A site that mixes greasy side chains, charges of both signs and exposed backbone poses an awkward chemical problem. A binder has to cover the nonpolar surface while offering partners to the polar groups it takes out of water. Here the site belongs to shikimate kinase from Chloroflexota, and the binder is a helical miniprotein of 71 residues.

Target sequence: MNTIESRPSAPVNIVLAGFMGTGKSTVGRLVARVLGWAFVDTDEVITERAGYSIVEIFAQDGEAAFRQLEAVVCQELAQQPKHVIATGGGALINLDTRRAFEASGLVIGLRCDLDQIIQRVGHDPGRPLFSAERDRLVRLLDERADLYNSLPHQIDTTHAAPEHITQEIVRLWQHTQSDT

Starting binder: MPPRTRAERLAHRRRNLRRAARTVPDPSHRRAFAAAASASDEELERFMQGGLSDLRDLDTELFQKFAKALL

The predicted pose of the binder on its target:
Amino acid sequence: MNTIESRPSAPVNIVLAGFMGTGKSTVGRLVARVLGWAFVDTDEVITERAGYSIVEIFAQDGEAAFRQLEAVVCQELAQQPKHVIATGGGALINLDTRRAFEASGLVIGLRCDLDQIIQRVGHDPGRPLFSAERDRLVRLLDERADLYNSLPHQIDTTHAAPEHITQEIVRLWQHTQSDT
Amino acid sequence: MPPRTRAERLAHRRRNLRRAARTVPDPSHRRAFAAAASASDEELERFMQGGLSDLRDLDTELFQKFAKALL
């Protein structure tokens, strides 16, 4: 691919997808700061729209209600220019959501090696919440791997500082805006 | 009736988590509930405030059980 025609399909925002250990929110805030853009976390918008927490949505209304609200929020945000959007790790399972993000945005999957995820979880204040067996965690992450491997852009965060990952995203963004 | 304190709310939630740790059929879920019940107050509050997005998306069945126990 030697020439990119950015004019007809130039993205208007950046979407970051990834699980814990990938630095999605940290990197997203840094990218937004560099570009002078807004940063938005889809879970925060979901909570604000619902008027109560995601834990309460699941307990009272169930998973399907949460996924419907998540899809609505994500598809509305997909249209917002000059936003860096951090989305939940399962949001892109919804194909309409993924299609909406890819139609208007630069969608980037942040990935991290399993061993680094386990190490960070083991020393993270949230450690007790992920005390499931390693084999179970491996299987659950493997079930999501095909989704993330199929994204148009992927960045390995395992051995890179957030500032480096930020610079890589900004360079990729600038490339999508080039007329050449 | 005065509102419950932060400590009283957290103690109630810990009791629910300990009950789940004894009663749910899946052994790996029982361990997760036991670990959550032993978490610090700050960790448990972060859990309640949305620090669970990965669990929600990786192990939705466990997340749903946590949500019900914490209600």
């Amino acid at each position: 691919m030697n020439t990119i025609e950015s004019r007809p399909s130039a993205p208007v925002n950046i979407v970051l997808a990834g699980f814990m250990g990938t630095g999605k929110s940290t990197v997203g805030r840094l990218v937004a700061r560099v570009l002078g853009w807004a940063f938005v976390d889809t879970d925060e918008v979901i909570t604000e729209r619902a008027g109560y927490s995601i834990v309460e949505i699941f307990a009272q209304d169930g998973e399907a209600a949460f996924r419907q609200l998540e899809a609505v929020v994500c598809q509305e945000l997909a249209q917002q220019p000059k936003h860096v959007i951090a989305t939940g790790g399962g949001a892109l399972i919804n194909l309409d959501t993924r299609r909406a993000f890819e139609a208007s945005g630069l969608v980037i999957g942040l990935r991290c090696d399993l061993d680094q995820i386990i190490q960070r979880v083991g020393h993270d204040p949230g450690r007790p919440l992920f005390s499931a067996e390693r084999d179970r965690l491996v299987r659950l992450l493997d079930e999501r791997a095909d989704l993330y491997n199929s994204l148009p852009h992927q960045i390995d965060t395992t051995h890179a500082a957030p500032e480096h990952i930020t610079q890589e995203i900004v360079r990729l963004w600038q490339h999508t805006q080039s007329d050449t | 009736m005065p509102p419950r304190t932060r400590a009283e709310r957290l103690a109630h939630r810990r009791r629910n988590l300990r009950r789940a740790a004894r009663t749910v059929p899946d052994p790996s879920h029982r361990r997760a509930f036991a670990a959550a019940a032993s978490a610090s107050d700050e960790e448990l509050e972060r859990f309640m405030q949305g620090g669970l997005s990965d669990l929600r998306d990786l192990d939705t069945e466990l997340f749903q059980k946590f949500a019900k126990a914490l209600l």

All structures and changes in binding here come from computation, not experiment. Each trial makes one or more swaps in the parent sequence, the best binder up to that point, and is judged against it.

In trial 1, A36L+E43F+L58M, placed in the parent sequence, seems very unfavorable to predicted binding. In the parent, binder Leu58 rests against target Phe19, Leu140 and Leu141, binder Glu43 lies on target Pro128, and binder Ala36 grazes that same proline. The variant cannot be placed reliably on the target, so there are no new contacts to show which swap does the harm.

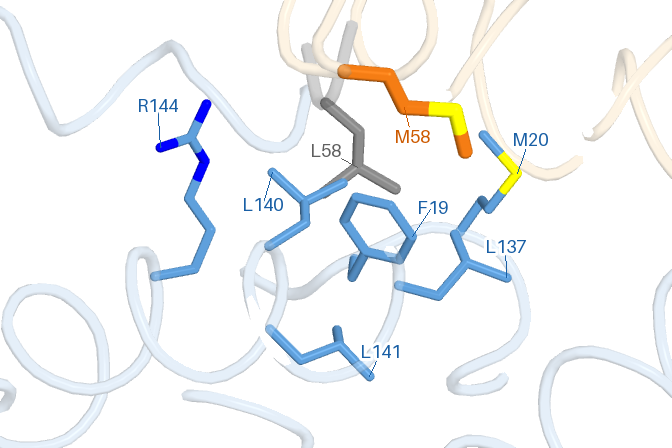
The L58M swap, with the old side chain gray, the new one orange and target residues, including Phe19, Leu140 and Leu141, blue. Dashes in these pictures mark polar contacts in a single prediction; a bond that most other predictions lack is treated as absent in the text.

Trial 2 is R56W, and the predicted call is worse. Binder Arg56 forms a salt bridge with target Asp43 and lies against target Phe58 and Phe66, although the target's positive Arg67 is close. The variant has no dependable pose. Tryptophan could cover aromatic rings but cannot supply a charge, so losing the bridge is a plausible cost.

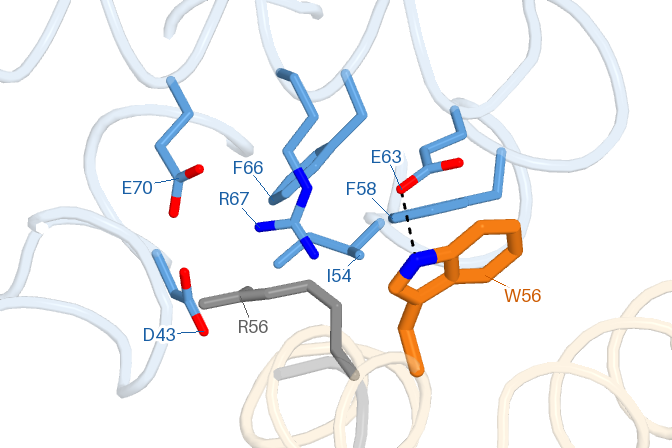
R56W among target Asp43, Phe58, Phe66 and Arg67.

In trial 3, the D26S+A32Y+E43F substitution greatly reduces predicted affinity. Binder Asp26 and Ala32 only brush the target, at Arg136 and at Pro128 and Ser131 respectively, and the variant's placement is uncertain. E43F has now appeared in two poor combinations, which casts suspicion on it without isolating its effect.

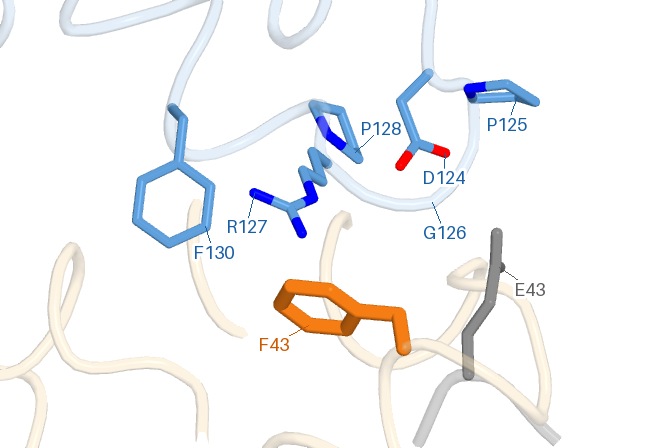
E43F beside target Pro125, Arg127 and Pro128.

In trial 4, A39M+D57Q boosts this binder's predicted binding. Binder Asp57 pairs with target Arg67 and hydrogen-bonds to the backbone of target Gly89 and Gly90. The glutamine instead lies against target Phe19 and Met20 and bonds to the Met20 backbone. Binder Met39, like the alanine before it, hardly reaches the target. Elsewhere, binder Gln64 and Lys68 gain contacts while binder Arg31 and Leu55 lose them, so the benefit has no single clear source. Both swaps enter the parent sequence.

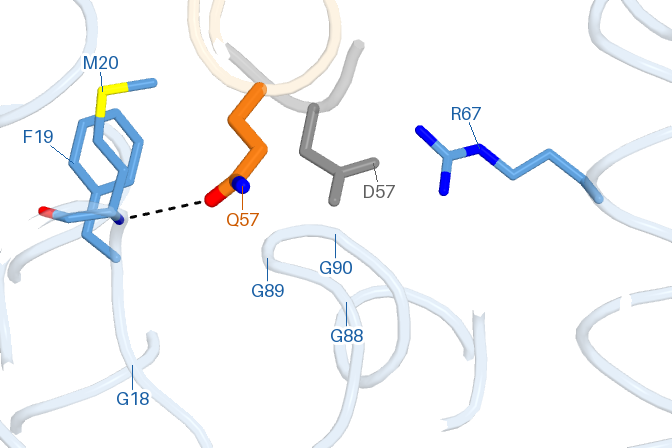
D57Q near target Phe19, Met20, Arg67 and Gly89.

Once H29W+A67Y+K68V is made in trial 5, the modelled interaction is badly undermined. Binder His29 skims target Arg136, binder Ala67 fits against target Val55 and Ala59, and binder Lys68 also meets that alanine. No trustworthy complex emerges. Tyrosine may be too large for position 67, though either companion swap could be responsible.

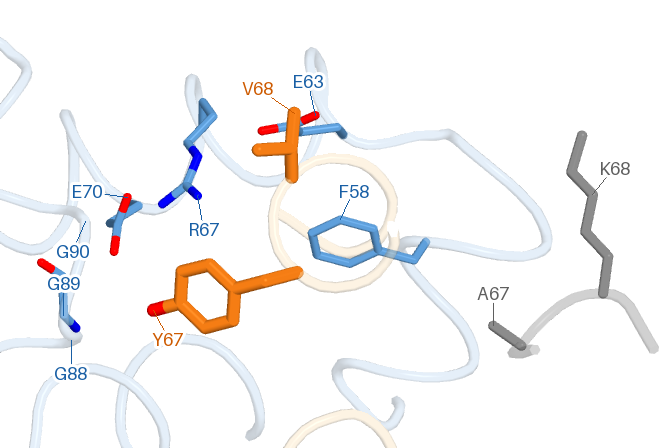
A67Y+K68V laid onto the earlier design's pose, with target Phe58, Glu63 and Arg67.

In trial 6, G51Q+F63Y+Q64S appears favorable to predicted binding. Binder Tyr63 keeps the phenylalanine's contacts with target Val55 and Phe58, gives up target Ile54, and adds a hydrogen bond to the Val55 backbone. Binder Gln51 makes only glancing contact, and Ser64 loses the glutamine's bond to the backbone of target Glu63. A ring that both packs and hydrogen-bonds is an attractive explanation, but it is not tested alone. All three swaps are carried forward.

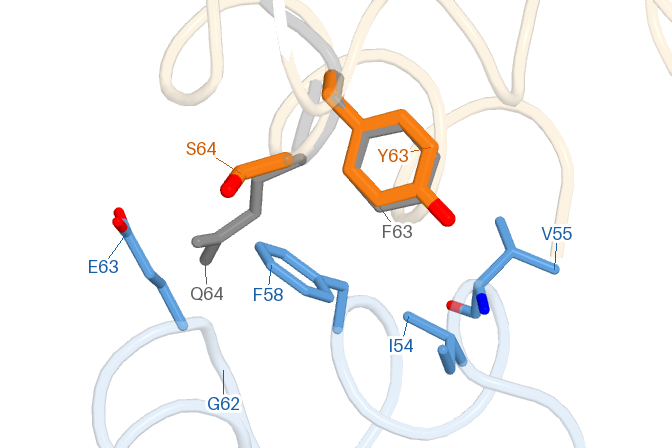
F63Y+Q64S beside target Val55, Phe58 and Glu63.

For trial 7, D54Y+R56I+L58D, the predicted call is far worse. In the parent, binder Asp54 touches target Met20, binder Arg56 pairs with target Asp43, and binder Leu58 sits against target Met20 and Leu137. The variant finds no convincing position. Removing a salt bridge and pushing a carboxylate into a greasy patch could each be costly.

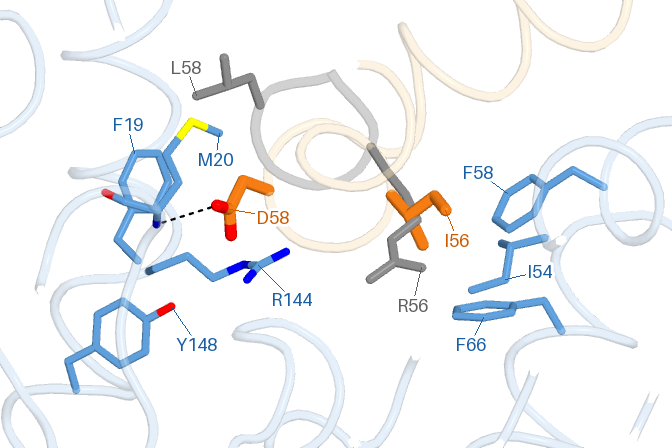
R56I+L58D with target Phe19, Met20, Phe58 and Phe66.

In trial 8, the R46Y+Q57D+L71Y substitution enhances predicted affinity, although the contacts do not explain why. Neither residue at binder position 46 holds a steady contact. The restored Asp57 only brushes target Phe19, Met20 and their surroundings, where glutamine had packed and hydrogen-bonded. Binder Tyr71 keeps the leucine's contacts with target Val55 and Glu56 but loses Ala59. The parent sequence takes all three swaps.

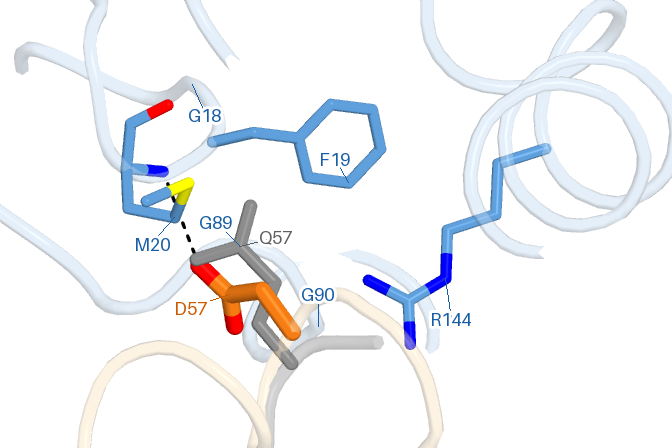
Q57D near target Phe19, Met20, Gly89 and Gly90.

In trial 9, R56A sharply reduces this binder's predicted binding. Alanine still touches target Phe58 but loses the salt bridge to target Asp43 and the contact with target Ile54. The binder shifts, and new contacts, including those of its Met39 and Tyr46 with target prolines, do not compensate. Together with R56W, this single swap suggests that the position needs both reach and positive charge.

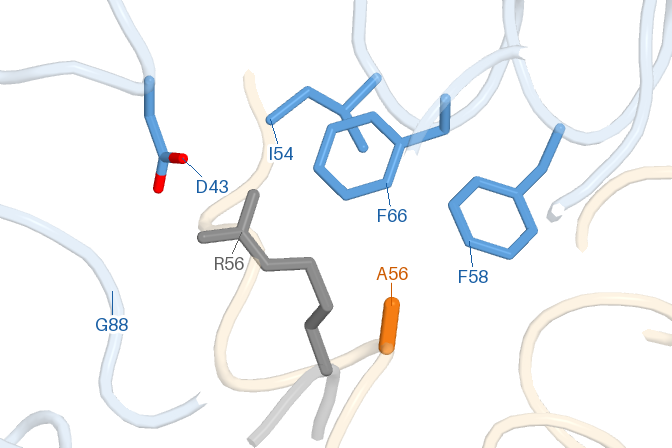
R56A among target Asp43, Ile54 and Phe58.

With S28L+D57V+D59N made in trial 10, the computed interaction is severely undermined. Binder Ser28 and Asp57 touch the target only lightly in the parent, whereas binder Asp59 forms a salt bridge with target Arg136. Asparagine has nearly the shape of aspartate but no charge. That may matter, though three swaps and an unresolved pose leave the cause open.

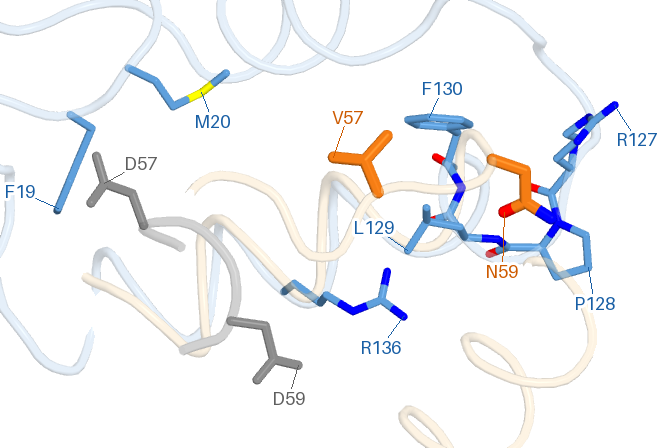
D57V+D59N laid onto the earlier design's pose, with target Phe19, Met20 and Arg136.

In trial 11, D54Y, placed in the parent sequence, seems favorable to predicted binding. Binder Asp54 lies against target Met20 and Val121, nonpolar neighbors that offer its charge nothing. Tyrosine keeps both and reaches target Phe130, probably a better chemical match. Binder Asp26 and His29 also engage target Arg136, and the swap is kept. Notice that D54Y was part of trial 7: a losing combination can conceal a useful swap.

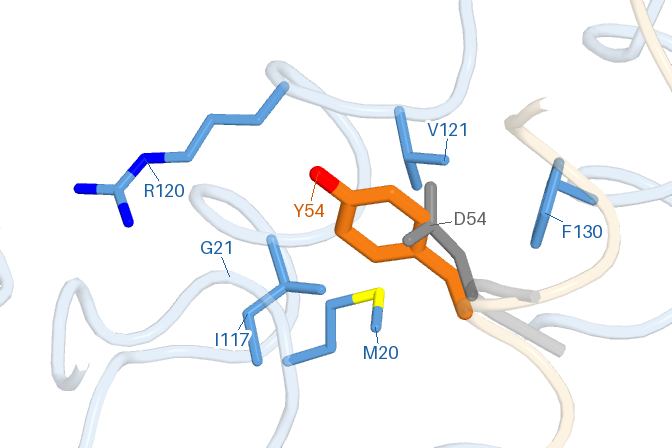
D54Y beside target Met20, Val121 and Phe130.

Trial 12 is Y54F+R56E+D59E, and the predicted call is far worse. Binder position 54 loses its hydroxyl, the acid facing target Arg136 grows longer, and the partner of target Asp43 turns negative. Repulsion from that aspartate is the most obvious suspect, but there is no reliable structure to check it against.

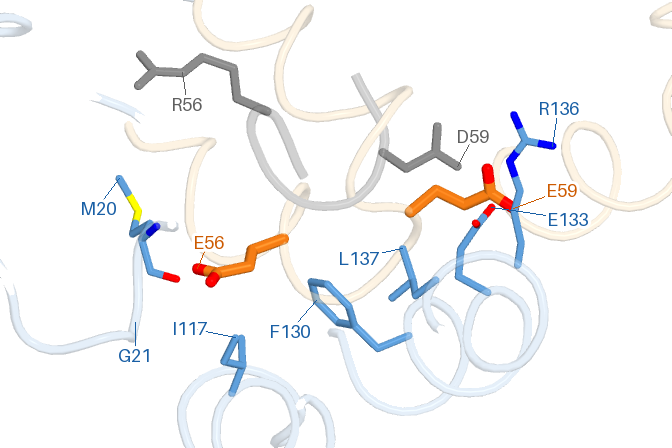
R56E+D59E laid onto the earlier design's pose, with target Met20, Glu133 and Arg136.

In trial 13, the A35Y+D59F+Y71A substitution greatly lowers predicted affinity. In the parent, binder Ala35 nestles against target Pro128 and Leu129, binder Asp59 pairs with target Arg136, and binder Tyr71 covers target Val55 and Glu56. The variant cannot be positioned with confidence. Crowding, a missing charge and lost surface are all possible causes.

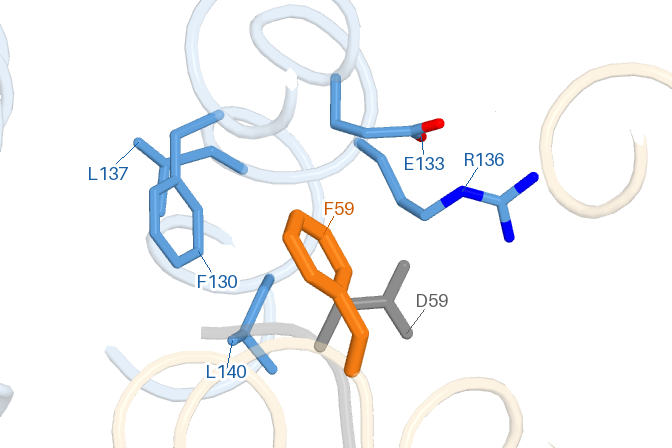
D59F near target Glu133, Arg136 and Leu140.

In trial 14, Y46N+A67V reduces predicted binding. By now binder Tyr46 hydrogen-bonds to target His123 and leans on target Pro125, and asparagine holds neither contact. Binder Val67 adds target Val55 to the alanine's contacts, but binder Tyr63 loses both its packing and its hydrogen bond there. The valine may be displacing its neighbor, an effect that cannot be separated from the loss of Tyr46.

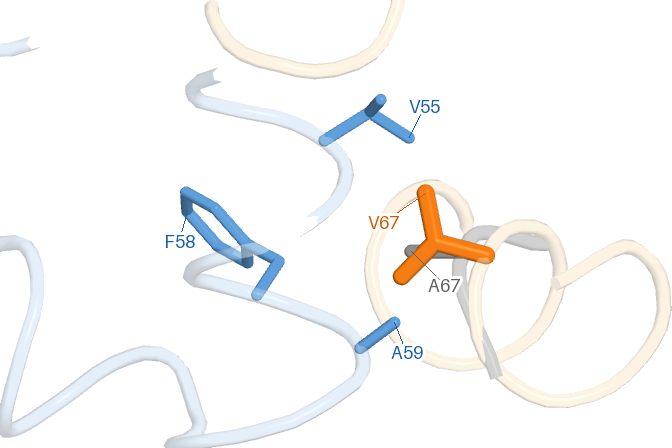
A67V beside target Val55, Phe58 and Ala59.

Once M39E+Y63A is made in trial 15, the predicted interaction is greatly weakened. Binder Met39 rests on target Pro125 in the parent, while binder Tyr63 grips target Val55 and Phe58. No credible pose remains. Alanine can replace neither the ring nor the hydroxyl, a likely loss, though the new charge at position 39 may contribute.

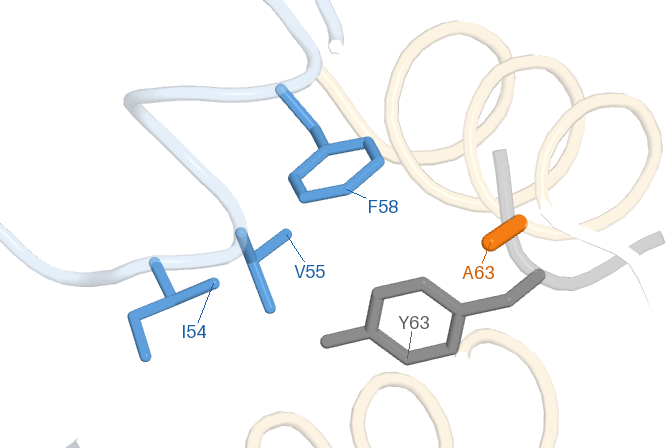
Y63A with target Ile54, Val55 and Phe58.

In trial 16, Q51F+D57H+T60E looks very unfavorable to predicted binding. In the current parent, binder Gln51 hydrogen-bonds to the backbone of target Val121, His123 and Gly126, and binder Asp57 to that of target Met20 and Gly89. Both replacements pack against nonpolar side chains but lose these bonds. Binder Glu60 gains a salt bridge to target Arg67, yet brings a like charge near target Glu63, where threonine simply packed. The new contacts apparently cannot repay those costs.

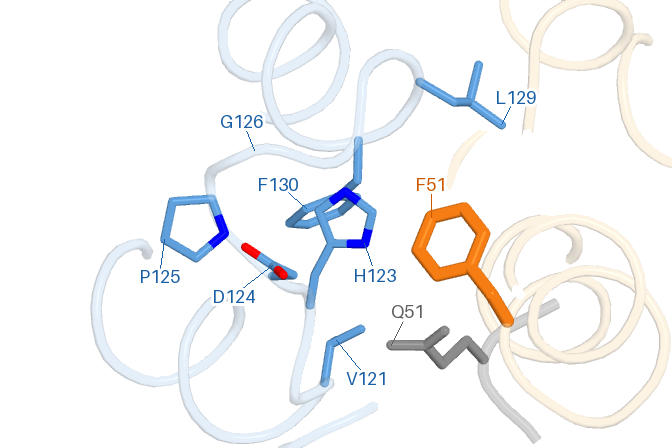
Q51F among target Val121, His123, Gly126 and Phe130.

The best design overall is the parent sequence from trial 11, predicted to bind far better than the start, with a confidently modelled interface. It carries A39M+R46Y+G51Q+D54Y+F63Y+Q64S+L71Y, position 57 having returned to aspartate.

Final binder: MPPRTRAERLAHRRRNLRRAARTVPDPSHRRAFAAAASMSDEELEYFMQGQLSYLRDLDTELYSKFAKALY

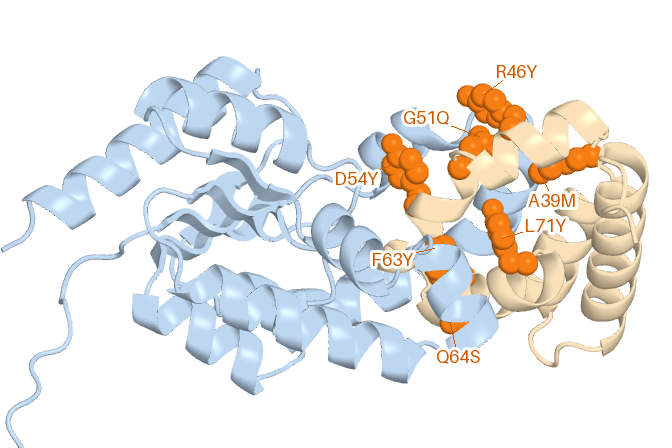
The whole final complex, with the target pale blue, the binder pale orange and side chains that differ from the start as orange spheres.

The predictions most clearly favor two binder features, each tested alone: a long, positive Arg56 reaching target Asp43, and tyrosine over aspartate at position 54, against target Met20, Val121 and Phe130.

The other preferences are inferred from grouped swaps. For packing, the models favor a nonpolar binder Leu58 against target Phe19 and Leu137, binder Tyr63 and Tyr71 around target Val55, and binder Met39 and Tyr46 on target Pro125. For polar contacts, they favor binder Asp59 opposite target Arg136, with Gln51 and Asp57 bonding to the target's backbone, although glutamine also serves at 57. They argue against removing or reversing the binder's charge at 56, neutralizing 59, charging 58, stripping the ring from 63, enlarging the alanines at 35 and 67, or trading backbone hydrogen bonds for bulk.